# Designing a Minibinder against an Acyltransferase from *Aliarcobacter butzleri*

## The starting design and its seat on the target

The target is an acyltransferase from *Aliarcobacter butzleri*, and the chain shown may be only one domain of it. The binder is a minibinder of 64 residues. Structures and outcomes alike are a prediction model's reading of the interface; nothing here has been measured at the bench.

Target sequence: MRNIGDNVHFPYGVIFTHKEISIGNNVRFGPYNTIGLVDFGNDILIGQYVHFLSGKNQHSYERKDIPINQQNGKQERIFIENDIWIGTGSIIMSNISKGTVVAAGSVVTKSFDEYSVIAGNPARVIKRR

Starting design: MLKVDELSKNIVEPEGGKAIDLRALSNGDVPAKDVKILFKVWESGVKTEEEAKKLIEELKKESQ

The starting design meets the target through its second strand, a loop and its second helix. In the strand, the backbones of Ile20 and Leu22 hydrogen-bond to the backbones of the target's Phe16 and Val14, and their side chains rest on the same two residues. Between and beside them, Asp21 lies against the target's Ile15, and Arg23 against its Tyr12 and Gly13. In the loop, Asp29 hydrogen-bonds to the target's His9, while Val30 pairs through its backbone with Phe10.

The helix covers a greasier patch. Ala32 and Val35 sit on the target's Phe10, Lys36 on Ile4, and Phe39 among Met1, Phe16, Lys19 and Ile21. Trp42 covers Thr17, His18 and Lys19. Glu43 hydrogen-bonds to the backbone of Met1, though it also lies near Glu20, which carries the same charge.

## The strand and the helix face

Engineered into the starting design, the Val35Ala and Phe39Leu changes are predicted to loosen binding to the target by a wide margin. Val35 covers the target's Phe10, and Phe39 fills the space among Met1, Phe16, Lys19 and Ile21. The model finds no settled placement for the altered binder. Both changes trim hydrophobic bulk, which probably leaves this patch poorly filled. The starting design remains the running best.

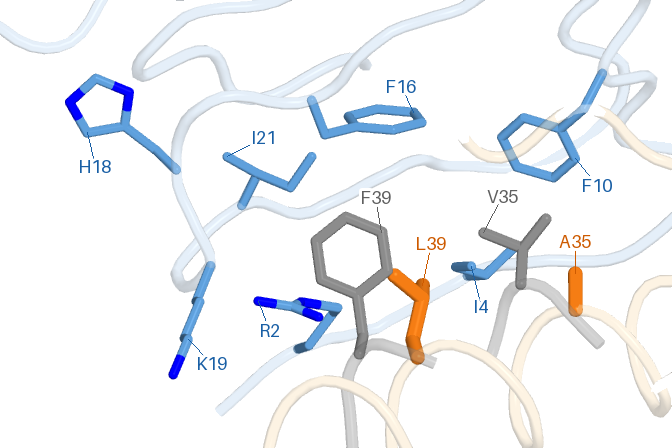
Val35Ala and Phe39Leu near the target's Ile4, Phe10, Phe16 and Ile21, with old side chains gray, new ones orange and target residues blue. Each close-up shows one of several predicted models, with close polar atoms joined by dashes; the text counts only contacts that most of the models share.

Owing to Ile20His, Leu22Met and Asn27Tyr, the complex is predicted to weaken. Ile20 and Leu22 lie on the target's Phe16 and Val14, whereas Asn27 only grazes Tyr12. With all three changes the predicted pose is no longer trustworthy. Histidine's polarity may suit the ground beside Phe16 badly, but the three effects cannot be separated. The running best is unchanged.

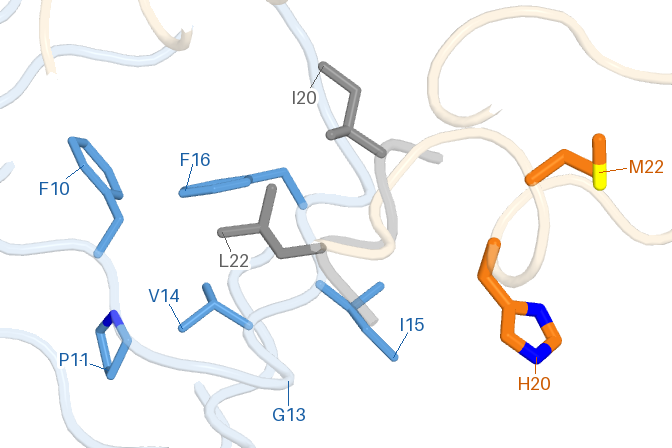
Ile20His and Leu22Met, laid onto the earlier design's pose, beside the target's Val14, Ile15 and Phe16.

The outcome of Leu22Lys and Val35Ala is a predicted loss of binding to the target. Leu22 rests on the target's Val14 and Val35 on its Phe10, both hydrophobic neighbors. The model cannot place the new design with confidence. A likely reason is that lysine brings a charge to a site that offers Val14 no polar partner. Neither change is kept.

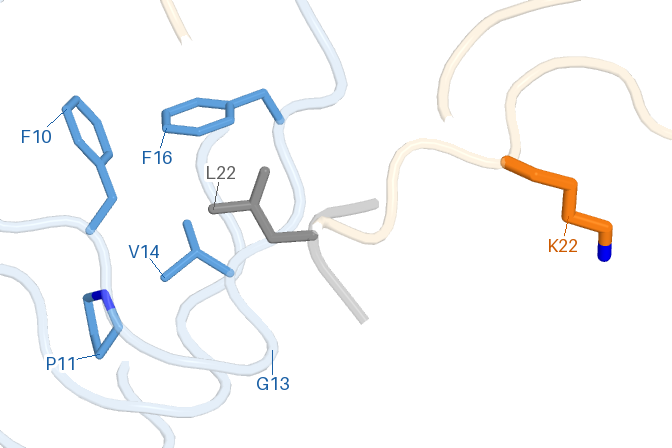
Leu22Lys, laid onto the earlier design's pose, beside the target's Phe10, Val14 and Phe16.

With Arg23Val and Glu43Phe, the predicted affinity of the binder for the target falls steeply. Arg23 lies along the target's Tyr12 and Gly13; Glu43 hydrogen-bonds to the backbone of Met1 and touches Lys19. No dependable pose emerges for the pair of changes. Phenylalanine cannot make the side-chain hydrogen bond that glutamate makes, which may contribute. The running best still has Arg23 and Glu43.

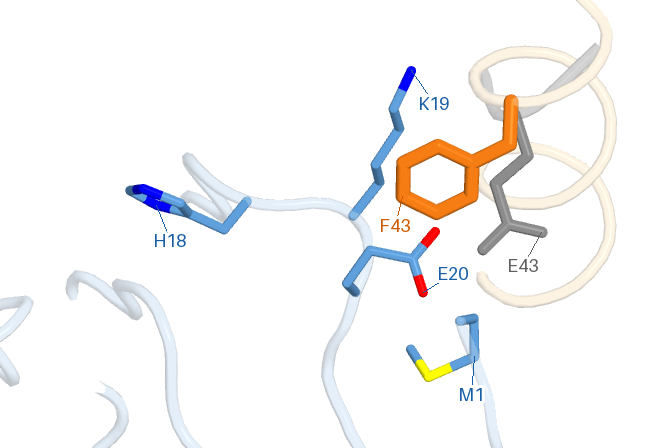
Glu43Phe, laid onto the earlier design's pose, beside the target's Met1, Lys19 and Glu20.

Engineered into the running best, the Leu22Arg and Gly28Gln changes are predicted to loosen binding to the target. Leu22 is the strand residue on Val14, and Gly28 makes only slight contact with the target's Pro11 and Tyr12. Again the interface cannot be modelled reliably. Arginine, like lysine in the earlier design, would put a charge against Val14, a plausible cost. Both changes are dropped.

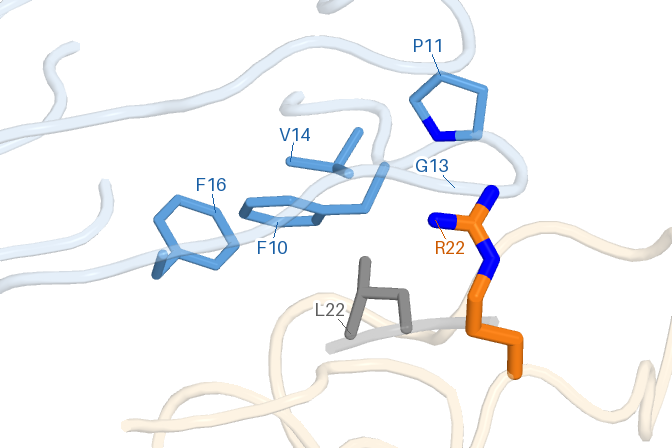
Leu22Arg, laid onto the earlier design's pose, beside the target's Phe10, Val14 and Phe16.

## The His9 loop and the helix above it

Owing to Asp29Glu and Lys36Tyr, the complex is predicted to strengthen. Glu29 keeps the hydrogen bond to the target's His9 that Asp29 made, and Tyr36 stays on Ile4 as Lys36 did. Elsewhere, Leu22 and Val35 both gain contact with Phe16. Tyrosine probably offers Ile4 a broader, less charged surface than lysine, though the two changes are not tested apart. Both are carried forward in the new running best.

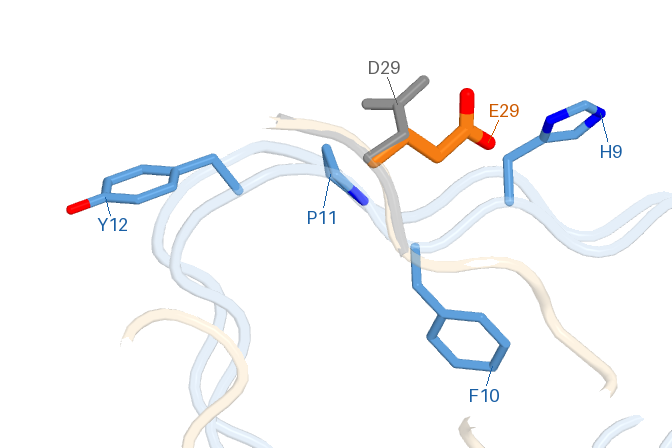
Asp29Glu near the target's His9, Phe10, Pro11 and Tyr12.

The outcome of Val30Ile and Val35Thr is a large predicted loss of binding to the target. Val30 pairs by its backbone with the target's Phe10, and Val35 now touches both Phe10 and Phe16. The altered design has no pose the model trusts. Threonine is close to valine in size but more polar, which may be the poorer match for two phenylalanines. The running best keeps both valines.

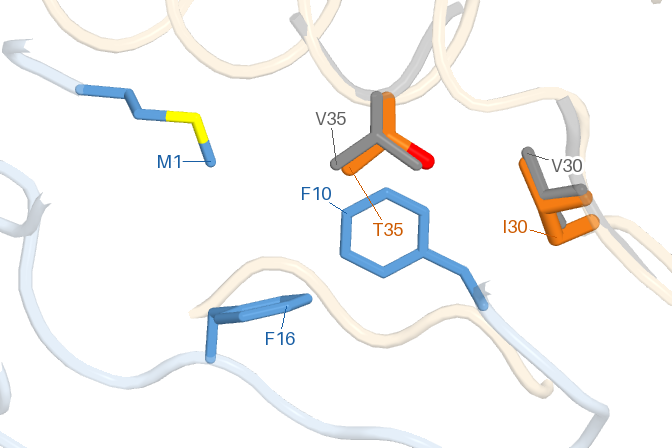
Val30Ile and Val35Thr near the target's Met1, Phe10 and Phe16.

With Ile20Val and Val35Leu, the predicted affinity of the binder for the target falls sharply. Ile20 sits on the target's Phe16, and Val35 on Phe10 and Phe16. All the side chains involved are hydrophobic, yet the placement of the complex becomes uncertain. Small differences in size may matter here, but the contacts do not show which change does the harm. Neither is retained.

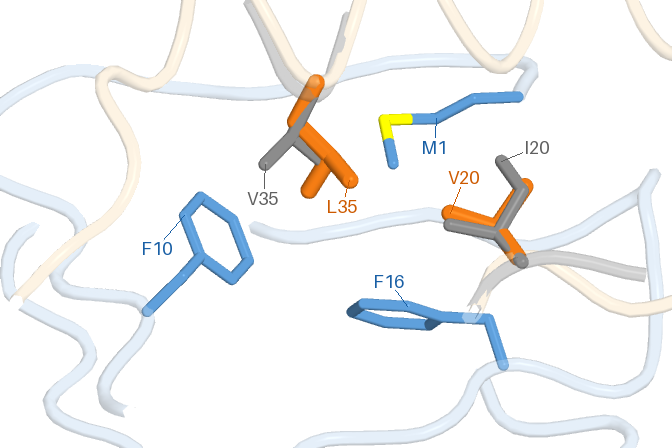
Ile20Val and Val35Leu near the target's Met1, Phe10 and Phe16.

Engineered into the running best, the Phe39Ser and Glu43Gln changes are predicted to loosen binding to the target severely. Phe39 occupies the patch formed by the target's Met1, Phe16, Lys19 and Ile21, while Glu43 holds the backbone of Met1 and lies on Lys19. The new design yields no pose worth relying on. Serine is small and polar, so it probably cannot replace the lost ring. The running best stands.

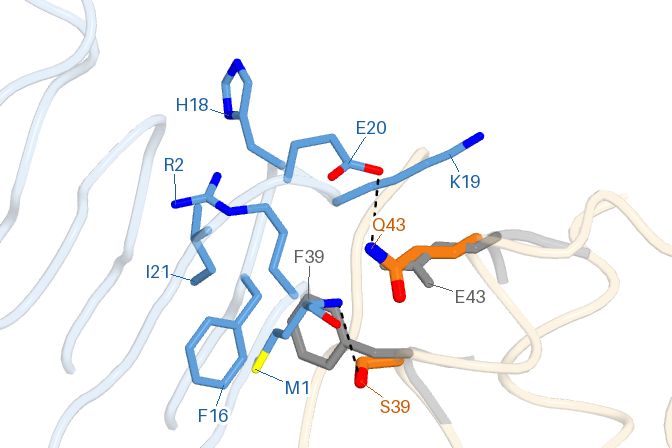
Phe39Ser and Glu43Gln near the target's Met1, Phe16, Lys19 and Ile21.

## The strand edge and its neighbors

Owing to Ala19Val and Asp21Ala, the complex is predicted to strengthen. Val19 stays on the target's Thr17, while Ala21 only brushes Val14 and Ile15, where Asp21 had a firmer hold on Ile15. Leu22 adds a backbone hydrogen bond to Gly13, and Glu29 gains Phe10 and a salt bridge with Arg28. Arg23 loses Gly13, and Val35 loses Phe16. Removing a charge beside Ile15 may help. Both changes join the running best.

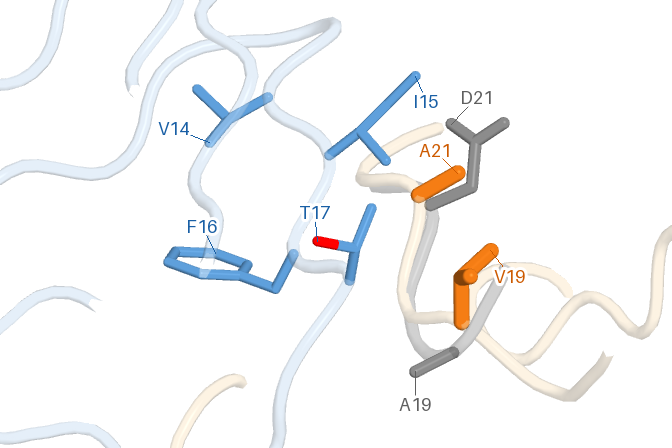
Ala19Val and Asp21Ala near the target's Val14, Ile15, Phe16 and Thr17.

The outcome of Leu22Arg and Phe39Leu is a large predicted loss of binding to the target. Leu22 now touches the target's Phe10, Val14 and Phe16, and Phe39 still fills its patch around Met1 and Ile21. The model offers no firm placement once both are changed. Arginine's charge is probably unwelcome among those hydrophobic residues, with the smaller Leu39 a possible second cost. Leu22 and Phe39 stay.

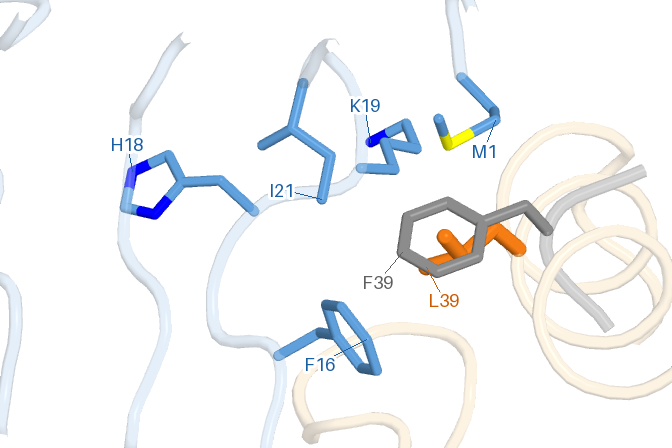
Phe39Leu near the target's Met1, Phe16, Lys19 and Ile21.

With Glu29Arg and Val30Trp, the predicted affinity of the binder for the target falls steeply. Here the new contacts can be read. Arg29 still hydrogen-bonds to the target's His9, but it loses Phe10 and exchanges the salt bridge with Arg28 for a like-charge neighbor. Trp30 keeps its backbone bond to Phe10 and adds side-chain contact. The reversed charge is the likelier fault, although Trp30 is not cleared. The running best retains Glu29 and Val30.

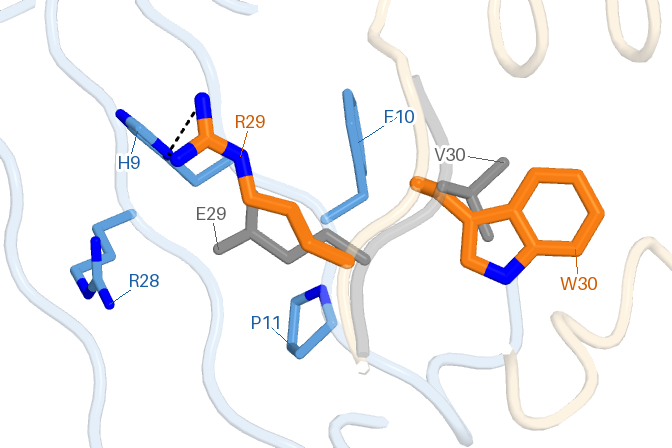
Glu29Arg and Val30Trp near the target's His9, Phe10 and Arg28.

Engineered into the running best, the Pro14Gly and Ala24Leu changes are predicted to tighten binding to the target by a wide margin. Residue 14 has no lasting contact before or after. Ala24 merely grazed the target's Tyr12, whereas Leu24 lies on Phe10 and Val14 and pairs by its backbone with Gly13 and Val14. Leu22 now bonds to Phe16's backbone, replacing Ile20, which loses Phe16 altogether. Arg23 gains Ile15, Val35 gains Ile4, and Val19 loses Thr17. The larger hydrophobic side chain at 24 probably helps, but Gly14 is untested alone. Both changes are carried forward.

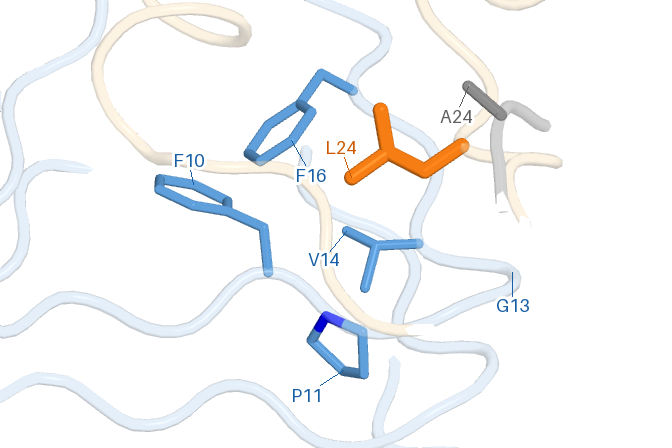
Ala24Leu, with the old binder laid onto the new pose, beside the target's Phe10, Gly13 and Val14.

## The turns, the strand and Trp42

Owing to Gly16Asn and Asn27Gly, the complex is predicted to weaken. Residue 16 lies clear of the target in both designs. Gly27 comes close enough to skim the target's Tyr12, which Asn27 did not, while Val35 loses Ile4. These small shifts do not fully explain the result; added flexibility from glycine is one possibility. The running best keeps Gly16 and Asn27.

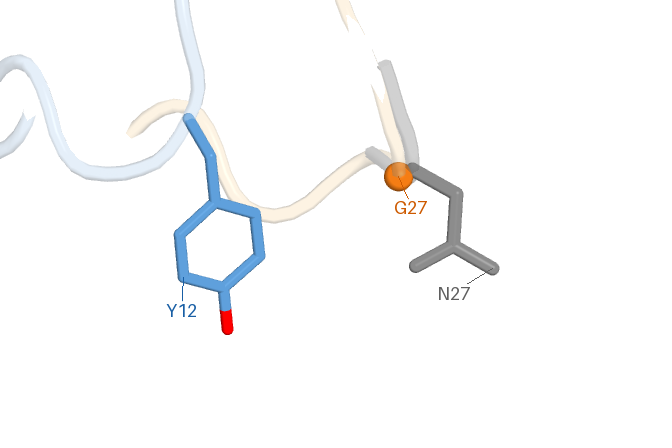
Asn27Gly near the target's Tyr12.

The outcome of Gly16Asn, Lys18Glu and Leu22Ile is a predicted gain in binding to the target. Residues 16 and 18 touch nothing on the target, before or after. Ile22 keeps both the backbone hydrogen bond and the side-chain contact with the target's Phe16, and Tyr36 loses Met1. The contacts leave the gain unexplained, and no single change can claim it. All three enter the running best.

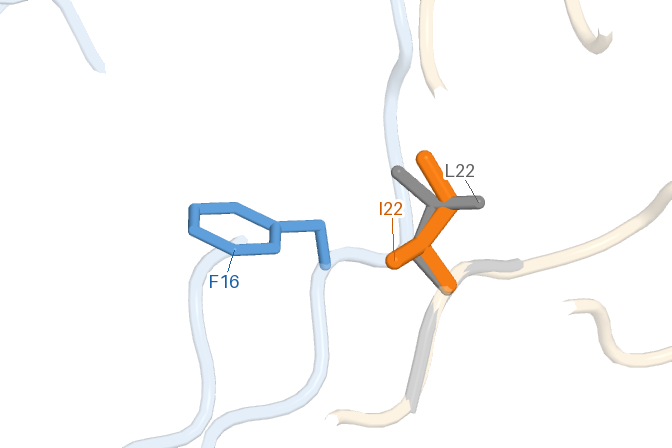
Leu22Ile near the target's Phe16.

With Ile22Leu and Trp42Phe, the predicted affinity of the binder for the target falls. Leu22 holds the target's Phe16 just as Ile22 did. Phe42 still covers Thr17, His18 and Lys19 but no longer reaches Phe16, and Ala32 loses Phe10. The smaller ring at 42 is a plausible cause, though the return to leucine may contribute. Ile22 and Trp42 remain.

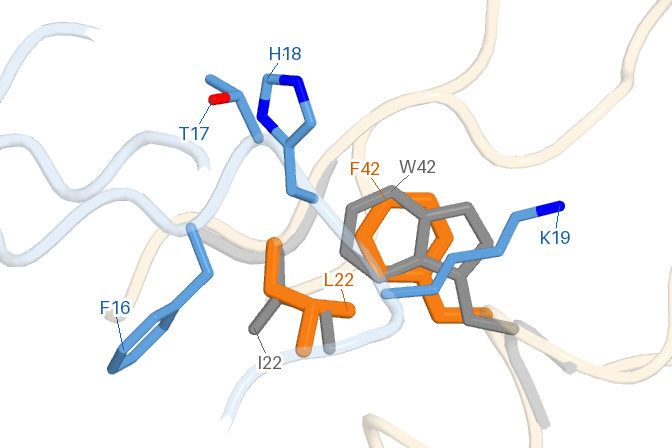
Ile22Leu and Trp42Phe near the target's Phe16, Thr17, His18 and Lys19.

Engineered into the running best, the Leu24Asn, Glu29Ile and Trp42Gly changes are predicted to loosen binding to the target drastically. Leu24 sits on the target's Phe10 and Val14, Glu29 binds His9 and Arg28, and Trp42 spans Phe16 to Lys19. The model can no longer settle the complex. The set removes hydrophobic bulk at two sites and a useful charge at the third, which probably adds up. None of it is kept.

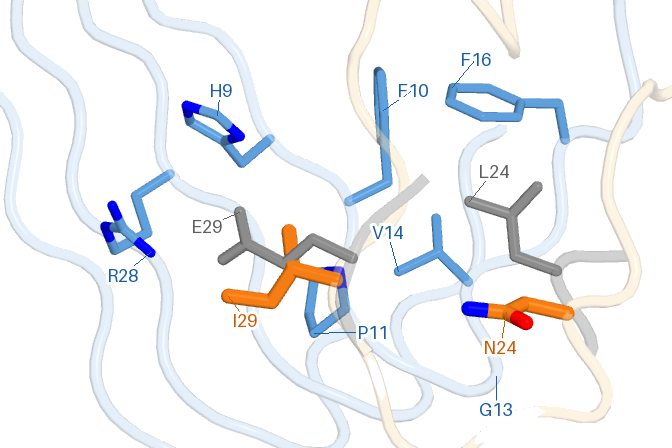
Leu24Asn and Glu29Ile near the target's His9, Phe10, Val14 and Arg28.

Owing to Leu24Asp and Leu25Trp, the complex is predicted to weaken greatly. Asp24 touches the target's Tyr12 but gives up Phe10, Val14 and both backbone hydrogen bonds. Trp25 finds no stable partner, although Leu25 lay on Tyr12. Glu43 gains Lys19, evidently too little to compensate. A charged side chain at 24 is probably a poor match for Phe10 and Val14. The running best again stands.

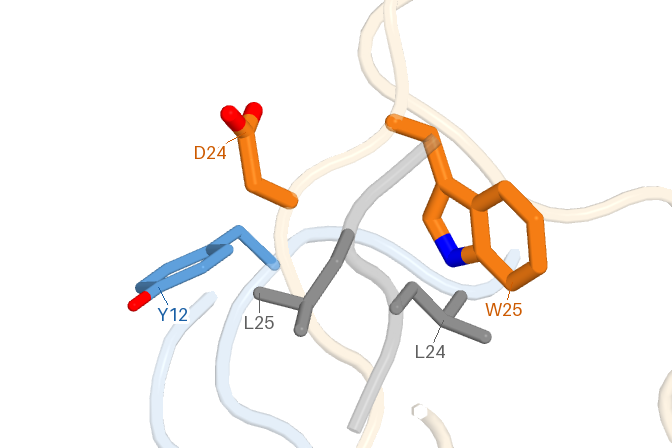
Leu24Asp and Leu25Trp, with the old binder laid onto the new pose, beside the target's Tyr12.

## What this target wants from a binder

The best design overall is the one that carries Gly14, Asn16, Glu18, Val19, Ala21, Ile22, Leu24, Glu29 and Tyr36. It is predicted to bind far better than the starting design.

Final design: MLKVDELSKNIVEGENGEVIAIRLLSNGEVPAKDVYILFKVWESGVKTEEEAKKLIEELKKESQ

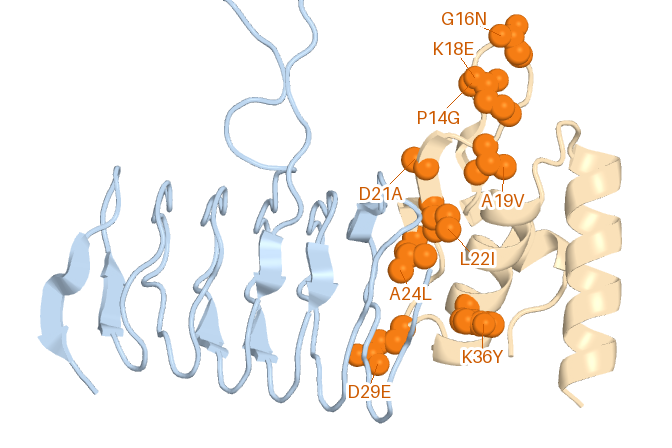
The whole final complex, with the target pale blue, the binder pale orange and the side chains that differ from the start shown as orange spheres.

Every design combines at least two changes, so these lessons are what the predictions favor, not proven rules. Three regions carry the interface. On the strand, the predictions favor a hydrophobic side chain at 22, where leucine or isoleucine can meet the target's Phe16; the designs with lysine, arginine or methionine there all fare worse. Position 24 favors leucine against Phe10 and Val14, while asparagine and aspartate both appear in much weaker designs. Alanine is accepted at 21, beside Ile15.

In the loop, position 29 favors an acid that can reach the target's His9 and Arg28. Glutamate does both in the final design, and the arginine and isoleucine designs fall far behind. Valine at 30 is best left alone, since its backbone pairs with Phe10 and neither isoleucine nor tryptophan comes with a gain.

On the helix, large aromatic side chains suit positions 39 and 42. Phe39 fills the patch around Met1, Phe16, Lys19 and Ile21, and Trp42 covers Phe16 through Lys19; every smaller replacement tried sits in a weaker design. Valine at 35 appears closely matched to its site, as alanine, threonine and leucine all accompany losses. Tyrosine serves well at 36 against Ile4. Glu43 is worth keeping for its hydrogen bond to Met1's backbone, despite the nearby Glu20.

What to avoid, then, is charge or strong polarity facing Phe10, Val14 and Phe16, a positive charge beside Arg28, and lost bulk beneath the helix. Changes away from the contact surface, as at 14, 16 and 18, can accompany gains, but the contacts do not say why.